The binder, a nanobody, covers a surface made mostly of loops on the molybdopterin synthase sulfur carrier subunit from an unclassified Flavihumibacter. All structures and outcomes here are computed, and none has been measured.

Target sequence: MNEQELQIQVFGQLTEVIGKTNINLPYTGTTGQFKTALLQAYPALANNRFVIAVDKQVLQEDGVILPGAKIALLPPFSGG

Starting nanobody: QVQLQESGGGLVQAGGSLRLSCAASGRTSSIYAMGWFRKAPGKEREFVAAIRWRGGSTYYADSVKGRFAFSRDNAKNTVYLQMNSLKPEDTAVYYCVATGIDVAEVGLDVYYSYWGQGTQVTVSS

Structure prediction before any mutation:
Amino acid sequence: MNEQELQIQVFGQLTEVIGKTNINLPYTGTTGQFKTALLQAYPALANNRFVIAVDKQVLQEDGVILPGAKIALLPPFSGG
Amino acid sequence: QVQLQESGGGLVQAGGSLRLSCAASGRTSSIYAMGWFRKAPGKEREFVAAIRWRGGSTYYADSVKGRFAFSRDNAKNTVYLQMNSLKPEDTAVYYCVATGIDVAEVGLDVYYSYWGQGTQVTVSS
């Protein structure tokens, strides 16, 4: 790998939206930049709700993702 | 909570070197990684370098590879960025960051990040 990439695992119904269970994106730094790059690469996600986890910890507030972090995209769970 | 304090910035001629330090205090046992970002006037903050606590892997932006070296002091909660062969385009405020886990009282543990206050690096031609 000649540049930093984020490894992203995709779970649940999001695998159908994306068409893959694992994706990579170029590293961009902040969580805002990450979300922007994700939606540019996979526009279908804009119509779907999802939770981002970084190193198995829920991302609730904007911040920083450092290289080497493992990211997961999870469907939101609700009892309704 | 984690507090980060940068030091080591200053004025240096092109081709010169500087060593930045970032000391972490507070809940430092929860840190998974530390890194450096920089902000030049009129530009967004950009990633410079990172080190992961577990495994010790280091990562660099393409613009600094081969010139900058990131290291950690095993005996302290301090990381260093050795900056060699500095260019005028390296001029920026350099910010230390730390990421880790915030243990939630209820529910899932939460990913957190903290920024330092920054240290100015100025590279003159």

Residues are numbered sequentially along each chain, not by an antibody scheme. Every mutation is in the binder, and each trial is compared with the template, the best design so far.

## Trial 1

Problem: What happens with Arg52 to Tyr in CDR2 and Val110 to Ser in CDR3?

Solution: The variant is more likely to bind, by the model, and becomes the template. Position 52 trades a salt bridge with target Asp55 for a hydrogen bond to target Pro67's backbone. Ser110 still touches target Gln60 and adds a hydrogen bond to it. Either new bond may help.

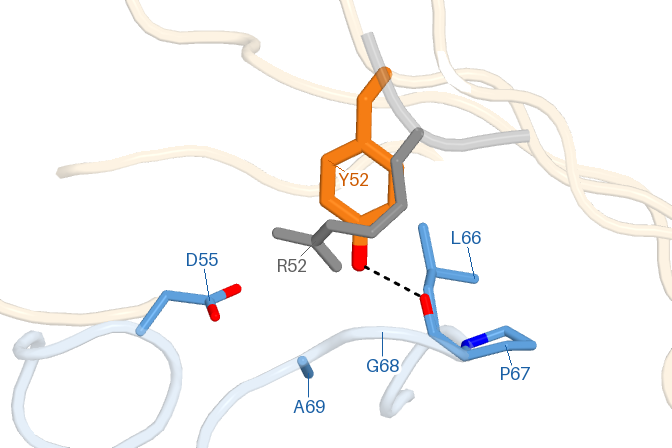
Arg52 to Tyr near target Asp55 and Pro67, with the old side chain gray, the new one orange and target residues blue. Here and below, any dashes link polar atoms that lie close in one sampled model; the description keeps to bonds found in a majority of the models.

## Trial 2

Problem: How do Asp109 to Thr and Ser113 to Thr, both in CDR3, fare?

Solution: Predicted binding becomes far less likely. In the template, Asp109 pairs backbones with target Val58, and Ser113 hydrogen-bonds to target Val64's backbone. The variant has no reliable placement, so contacts cannot explain the drop.

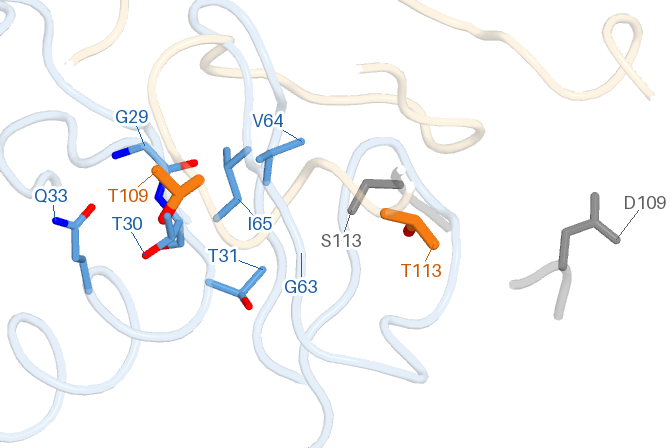
Ser113 to Thr and Asp109 to Thr, overlaid on the earlier pose, with target Gly63 and Val64.

## Trial 3

Problem: What about Met34 to Ala in CDR1, Gly55 to Glu in CDR2 and Ser113 to Thr?

Solution: The model finds binding far less likely. Binder Met34 only grazes target Leu66, and Gly55 makes no lasting contact. The variant's position is uncertain, though shrinking a usually buried methionine could unsettle the nanobody itself.

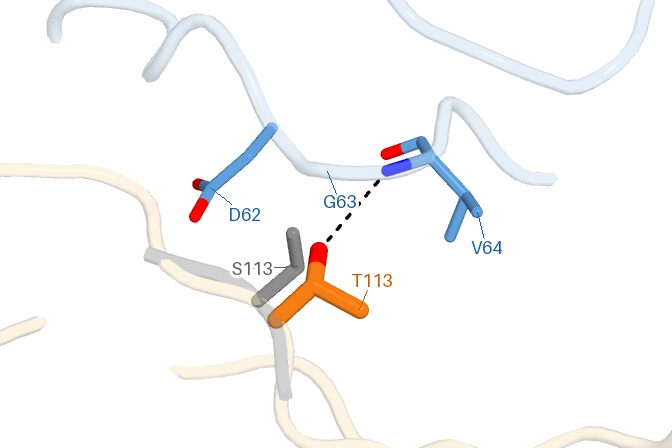
Ser113 to Thr near target Asp62, Gly63 and Val64.

## Trial 4

Problem: What follows from Val97 to Ser and Tyr111 to His in CDR3?

Solution: This pair is far less likely to bind, by the model, which cannot place it confidently. Val97 rests on target Val64. Tyr111 lies against target Val54, Gln57 and Leu59 and hydrogen-bonds to the backbones of Val58 and Val64. Smaller, more polar replacements may suit this largely hydrophobic patch poorly.

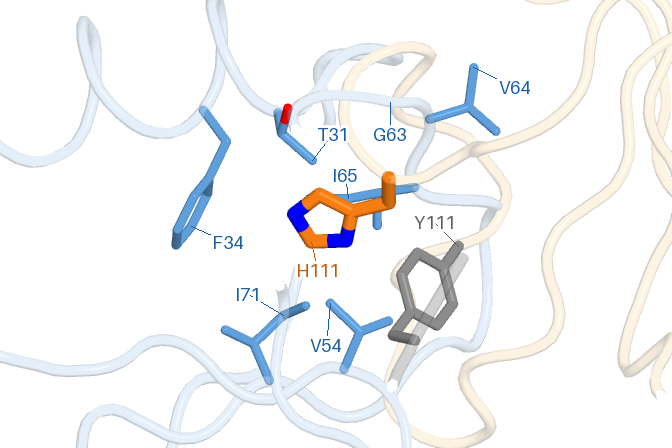
Tyr111 to His, overlaid on the earlier pose, with target Val54, Val64 and Ile65.

## Trial 5

Problem: What if Thr99 to Val, in CDR3, joins Asp109 to Thr and Ser113 to Thr?

Solution: The computed likelihood of binding rises, and this becomes the template. Val99 keeps the contact with target Leu66. Thr109 exchanges backbone pairing with target Val58 for a hydrogen bond to Gln57. Thr113 keeps its hydrogen bond and adds packing on target Gly63 and Val64, while binder Val97 loosens from Val64.

Only Val99 separates this variant from trial 2, so it makes the difference in this combination. A methyl in place of a hydroxyl plausibly suits the neighbouring leucine better.

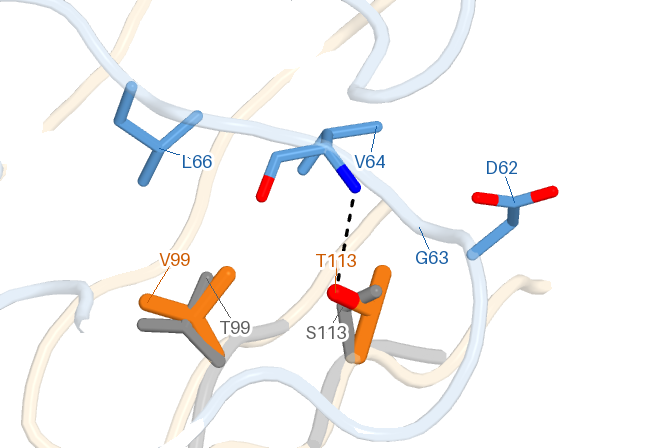
Ser113 to Thr and Thr99 to Val near target Gly63, Val64 and Leu66.

## Trial 6

Problem: How does CDR3 respond to Ile101 to Gln, Tyr111 to His and Thr113 to Ser?

Solution: Binding is far less likely, by the model. Gln101 adds a hydrogen bond to target Gln57, and Ser113 keeps threonine's contacts. His111 preserves the packing but loses the hydrogen bond to target Val64's backbone, perhaps because it is too short.

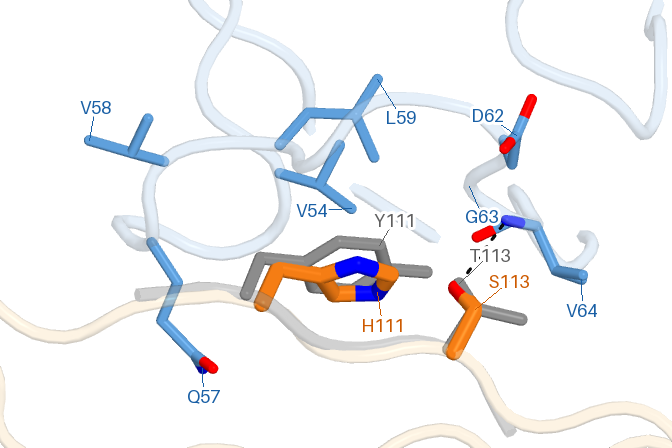
Tyr111 to His and Thr113 to Ser near target Val54, Leu59 and Val64.

## Trial 7

Problem: What do Met34 to Trp and Val97 to Tyr do?

Solution: They make predicted binding far less likely. Tyr97 packs against target Val64 and Leu66, which valine only brushes, while Trp34 makes no lasting contact. Binder Ala33 gains target Leu66, but Ala50 loses it and Tyr32 stops packing on target Asp55. The extra bulk may displace neighbouring residues.

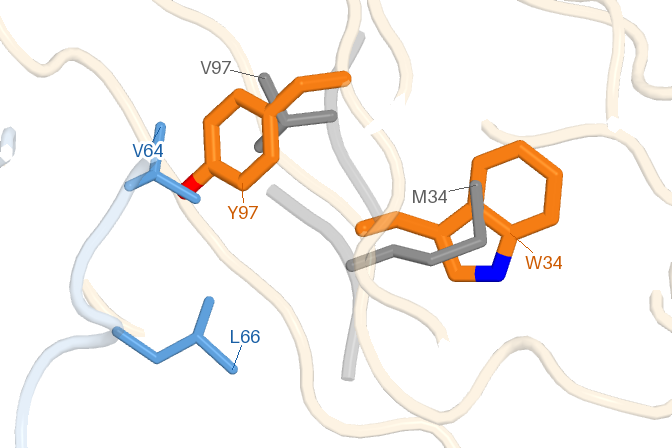
Val97 to Tyr and Met34 to Trp near target Val64 and Leu66.

## Trial 8

Problem: What is the effect of Val99 to Pro with Ser110 to Thr?

Solution: The modelled chance of binding falls sharply. Pro99 still meets target Leu66, but Thr110 touches target Gln60 without serine's hydrogen bond, and binder Thr113 leaves target Gly63. Proline's constrained backbone may also distort CDR3.

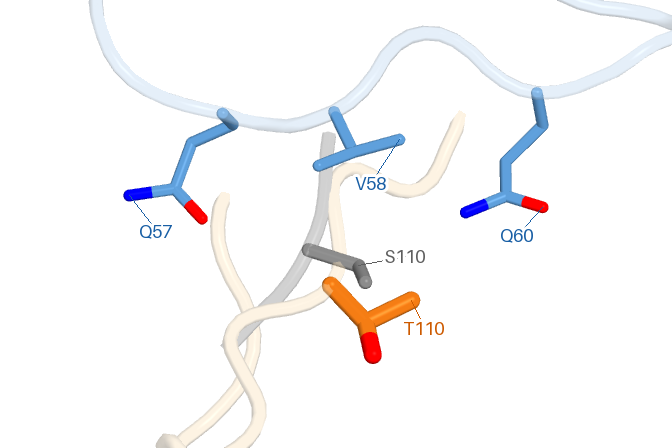
Ser110 to Thr near target Gln57, Val58 and Gln60.

## Trial 9

Problem: How do Tyr32 to Ile in CDR1 and Tyr59 to Ser in CDR2 fare?

Solution: The variant is less likely to bind, by the model. Tyr32 packs on and hydrogen-bonds to target Asp55, which isoleucine hardly reaches. Ser59 keeps target Pro67 but loses Gly68. Both rings probably supply useful reach.

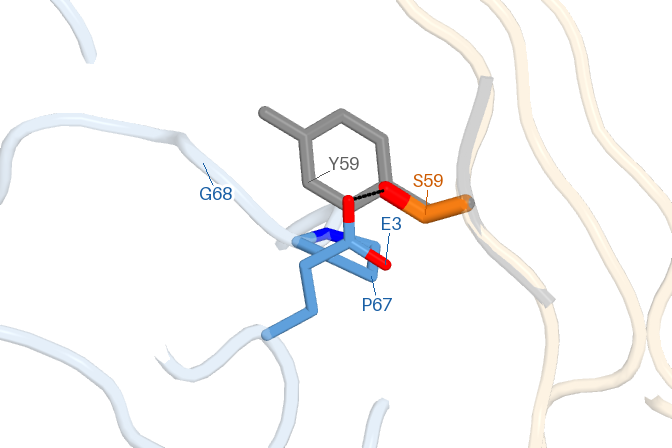
Tyr59 to Ser near target Glu3, Pro67 and Gly68.

## Trial 10

Problem: What happens with Tyr32 to Phe and Tyr111 to Lys?

Solution: By the model, binding is far less likely, and no dependable pose emerges. Phenylalanine lacks the hydroxyl for target Asp55, and lysine brings charge toward target Val54 and Leu59. Either could be responsible.

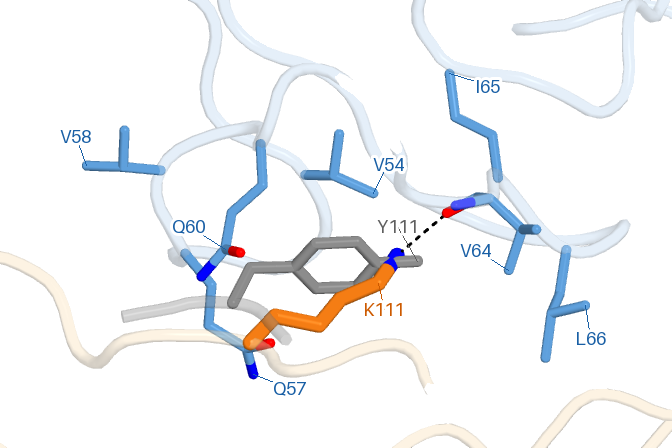
Tyr111 to Lys near target Val54, Gln57 and Val64.

## Trial 11

Problem: What about Met34 to Leu, Tyr59 to Val and Tyr111 to Phe?

Solution: The prediction shifts to far less likely binding. Leu34 has no stable contact, and Val59 loses target Gly68. Phe111 loses target Leu59 and, lacking a hydroxyl, the bond to Val64. Binder Tyr32 and Tyr52 also lose their hydrogen bonds. New packing by binder Phe47 and Asp62 apparently cannot compensate.

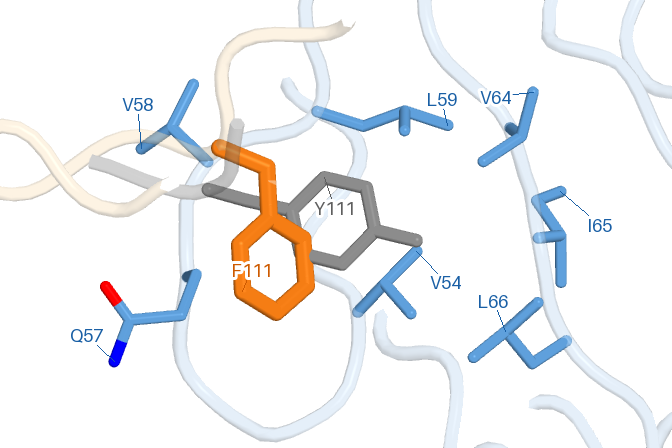
Tyr111 to Phe near target Val54, Leu59 and Val64.

## Trial 12

Problem: What follows from Glu105 to Tyr and Thr109 to Pro in CDR3?

Solution: The model rates binding far less likely and settles on no trustworthy arrangement. Glu105 has no regular contact to lose. Proline cannot supply Thr109's hydrogen bond to target Gln57 and may bend the loop unfavorably.

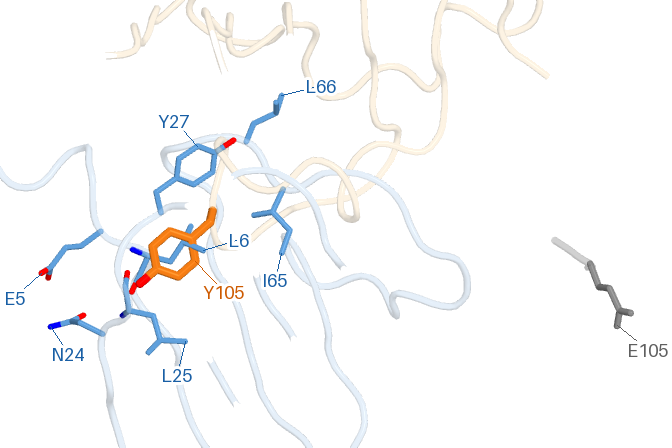
Glu105 to Tyr, overlaid on the earlier pose, with target Leu25, Tyr27 and Leu66.

## Trial 13

Problem: How do Ser110 to Ile and Thr113 to Asn fare?

Solution: Together they are far less likely to bind, by the model, and the pose is uncertain. Isoleucine cannot offer serine's hydrogen bond to target Gln60, and asparagine may fit less neatly than threonine against target Gly63 and Val64.

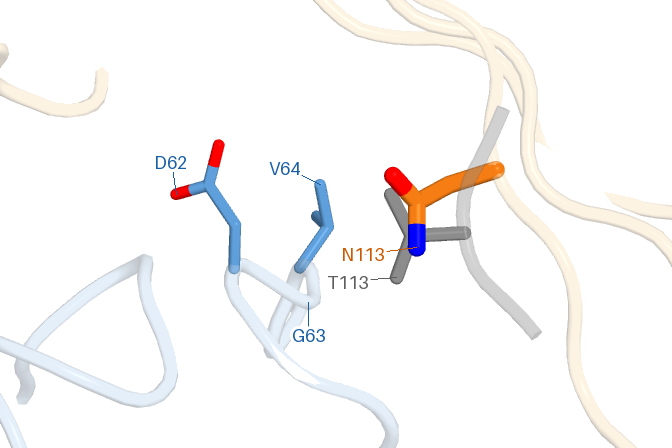
Thr113 to Asn near target Asp62, Gly63 and Val64.

## Trial 14

Problem: What do Thr58 to Ile in CDR2 and Tyr112 to Ile in CDR3 do?

Solution: Predicted binding becomes more likely, making this the template. Neither position holds a steady target contact before or after. Elsewhere, binder Asp62 gains packing on target Met1 and a hydrogen bond to Glu3's backbone. The effect may be indirect, as no contact of the mutated residues explains it.

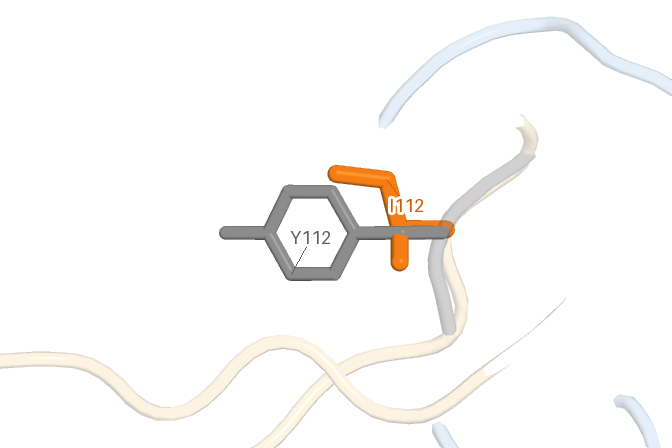
Tyr112 to Ile, with no target residue close enough to draw.

## Trial 15

Problem: What is the effect of Tyr32 to Val with Ile101 to Thr?

Solution: The model makes this variant less likely to bind. Thr101 still packs on target Gln57, but Val32 gives up both contacts with target Asp55, a plausible cost. Binder Phe37 gains target Leu66, while binder Asp62 loses target Met1.

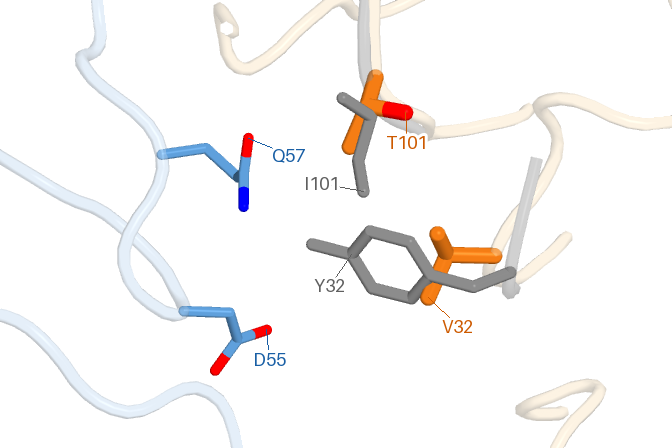
Ile101 to Thr and Tyr32 to Val near target Asp55 and Gln57.

## Trial 16

Problem: What happens with Tyr59 to Arg and Tyr111 to Arg?

Solution: Computed binding is far less likely. Arg59 loses target Gly68. Arg111 keeps both hydrogen bonds and forms a salt bridge with target Asp55, but stops packing on Leu59 and Val64. Binder Tyr32 moves from target Asp55 to Gln57, and Tyr52 loses its bond to target Pro67. Hydrogen bonding at 111 thus seems insufficient without the ring's packing, though Arg59 may share the cost.

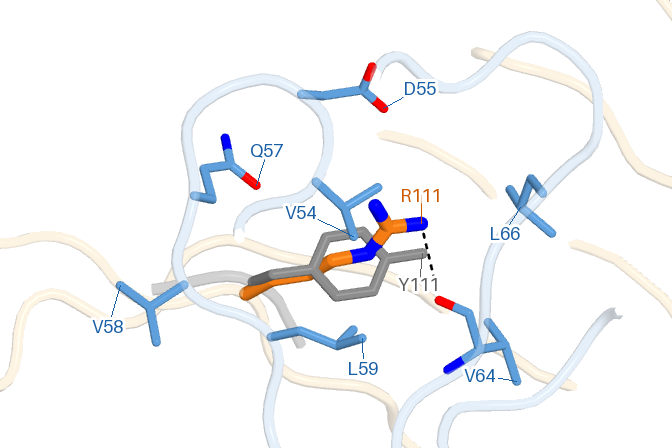
Tyr111 to Arg near target Asp55, Leu59 and Val64.

## Trial 17

Problem: What about Tyr32 to Trp, Ser110 to Thr and Tyr111 to Phe?

Solution: This combination is far less likely to bind, by the model. Trp32 scarcely meets target Asp55, and Thr110 shifts from target Gln60 to Val58. Phe111 picks up target Asp55 but loses Leu59 and Val64, while binder Val99 leaves target Leu66. Aromatic rings alone appear not to replace these tyrosines.

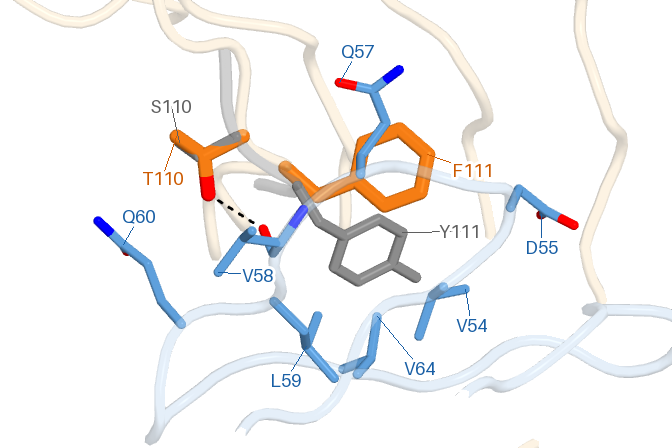
Tyr111 to Phe and Ser110 to Thr near target Val58, Gln60 and Val64.

## Trial 18

Problem: What if Tyr52 to Arg, Thr109 to Asp and Ser110 to Val restore three starting residues?

Solution: The likelihood of binding drops steeply in the model. Arg52 regains the salt bridge with target Asp55 and keeps the bond to Pro67, but loses tyrosine's packing on Leu66. Asp109 trades target Gln57 for backbone pairing with Val58, and Val110 moves from target Gln60 to Val58. Binder Tyr111 also loses its bond to target Val64. The salt bridge apparently cannot offset these losses.

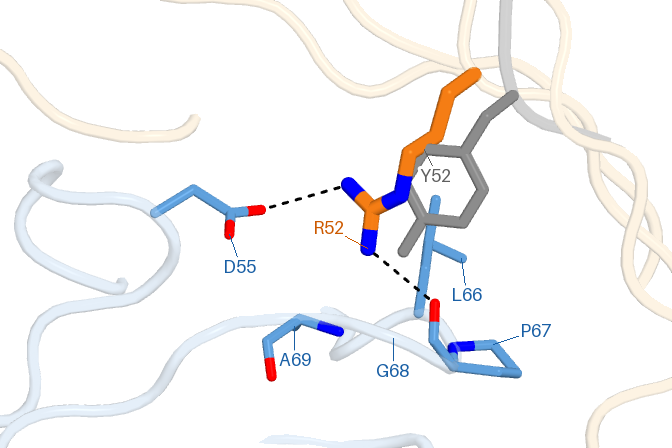
Tyr52 to Arg near target Asp55, Leu66 and Pro67.

## The resulting design

The best design is the template from trial 14, which by the model is far more likely to bind than the start and has a confidently predicted interface. It carries Tyr52, Ile58, Val99, Thr109, Ser110, Ile112 and Thr113.

Final nanobody: QVQLQESGGGLVQAGGSLRLSCAASGRTSSIYAMGWFRKAPGKEREFVAAIYWRGGSIYYADSVKGRFAFSRDNAKNTVYLQMNSLKPEDTAVYYCVAVGIDVAEVGLTSYITYWGQGTQVTVSS

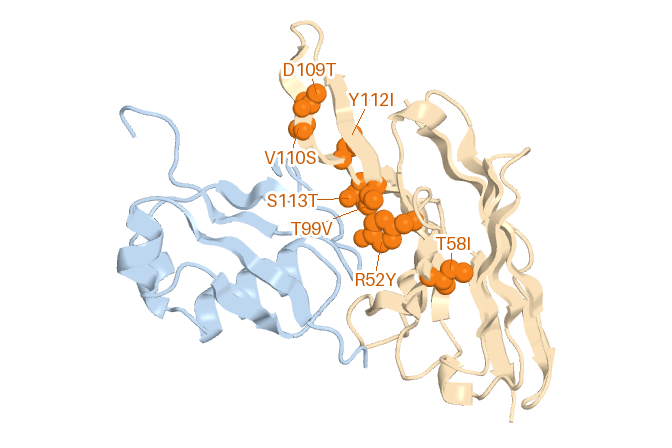
The final complex, target pale blue and binder pale orange, with side chains that differ from the start as orange spheres.

## What this target wants

The predictions favor hydrophobic cover for target Val64, Leu66 and Pro67, supplied by binder Val99, Ala50, Tyr52 and Tyr59, and by framework Phe37, Phe47 and Trp115. They favor tyrosine at binder 111, combining ring packing with a hydrogen bond to target Val64's backbone, and at 32, reaching target Asp55. Small hydroxyl side chains suit binder 109, 110 and 113, beside target Gln57, Gln60 and Val64 respectively.

They disfavor replacing those tyrosines, adding bulk at binder 34 and 97, putting proline at 99 or 109, and trading packing for a salt bridge to target Asp55. Because the mutations come in groups, most of these preferences remain inferences.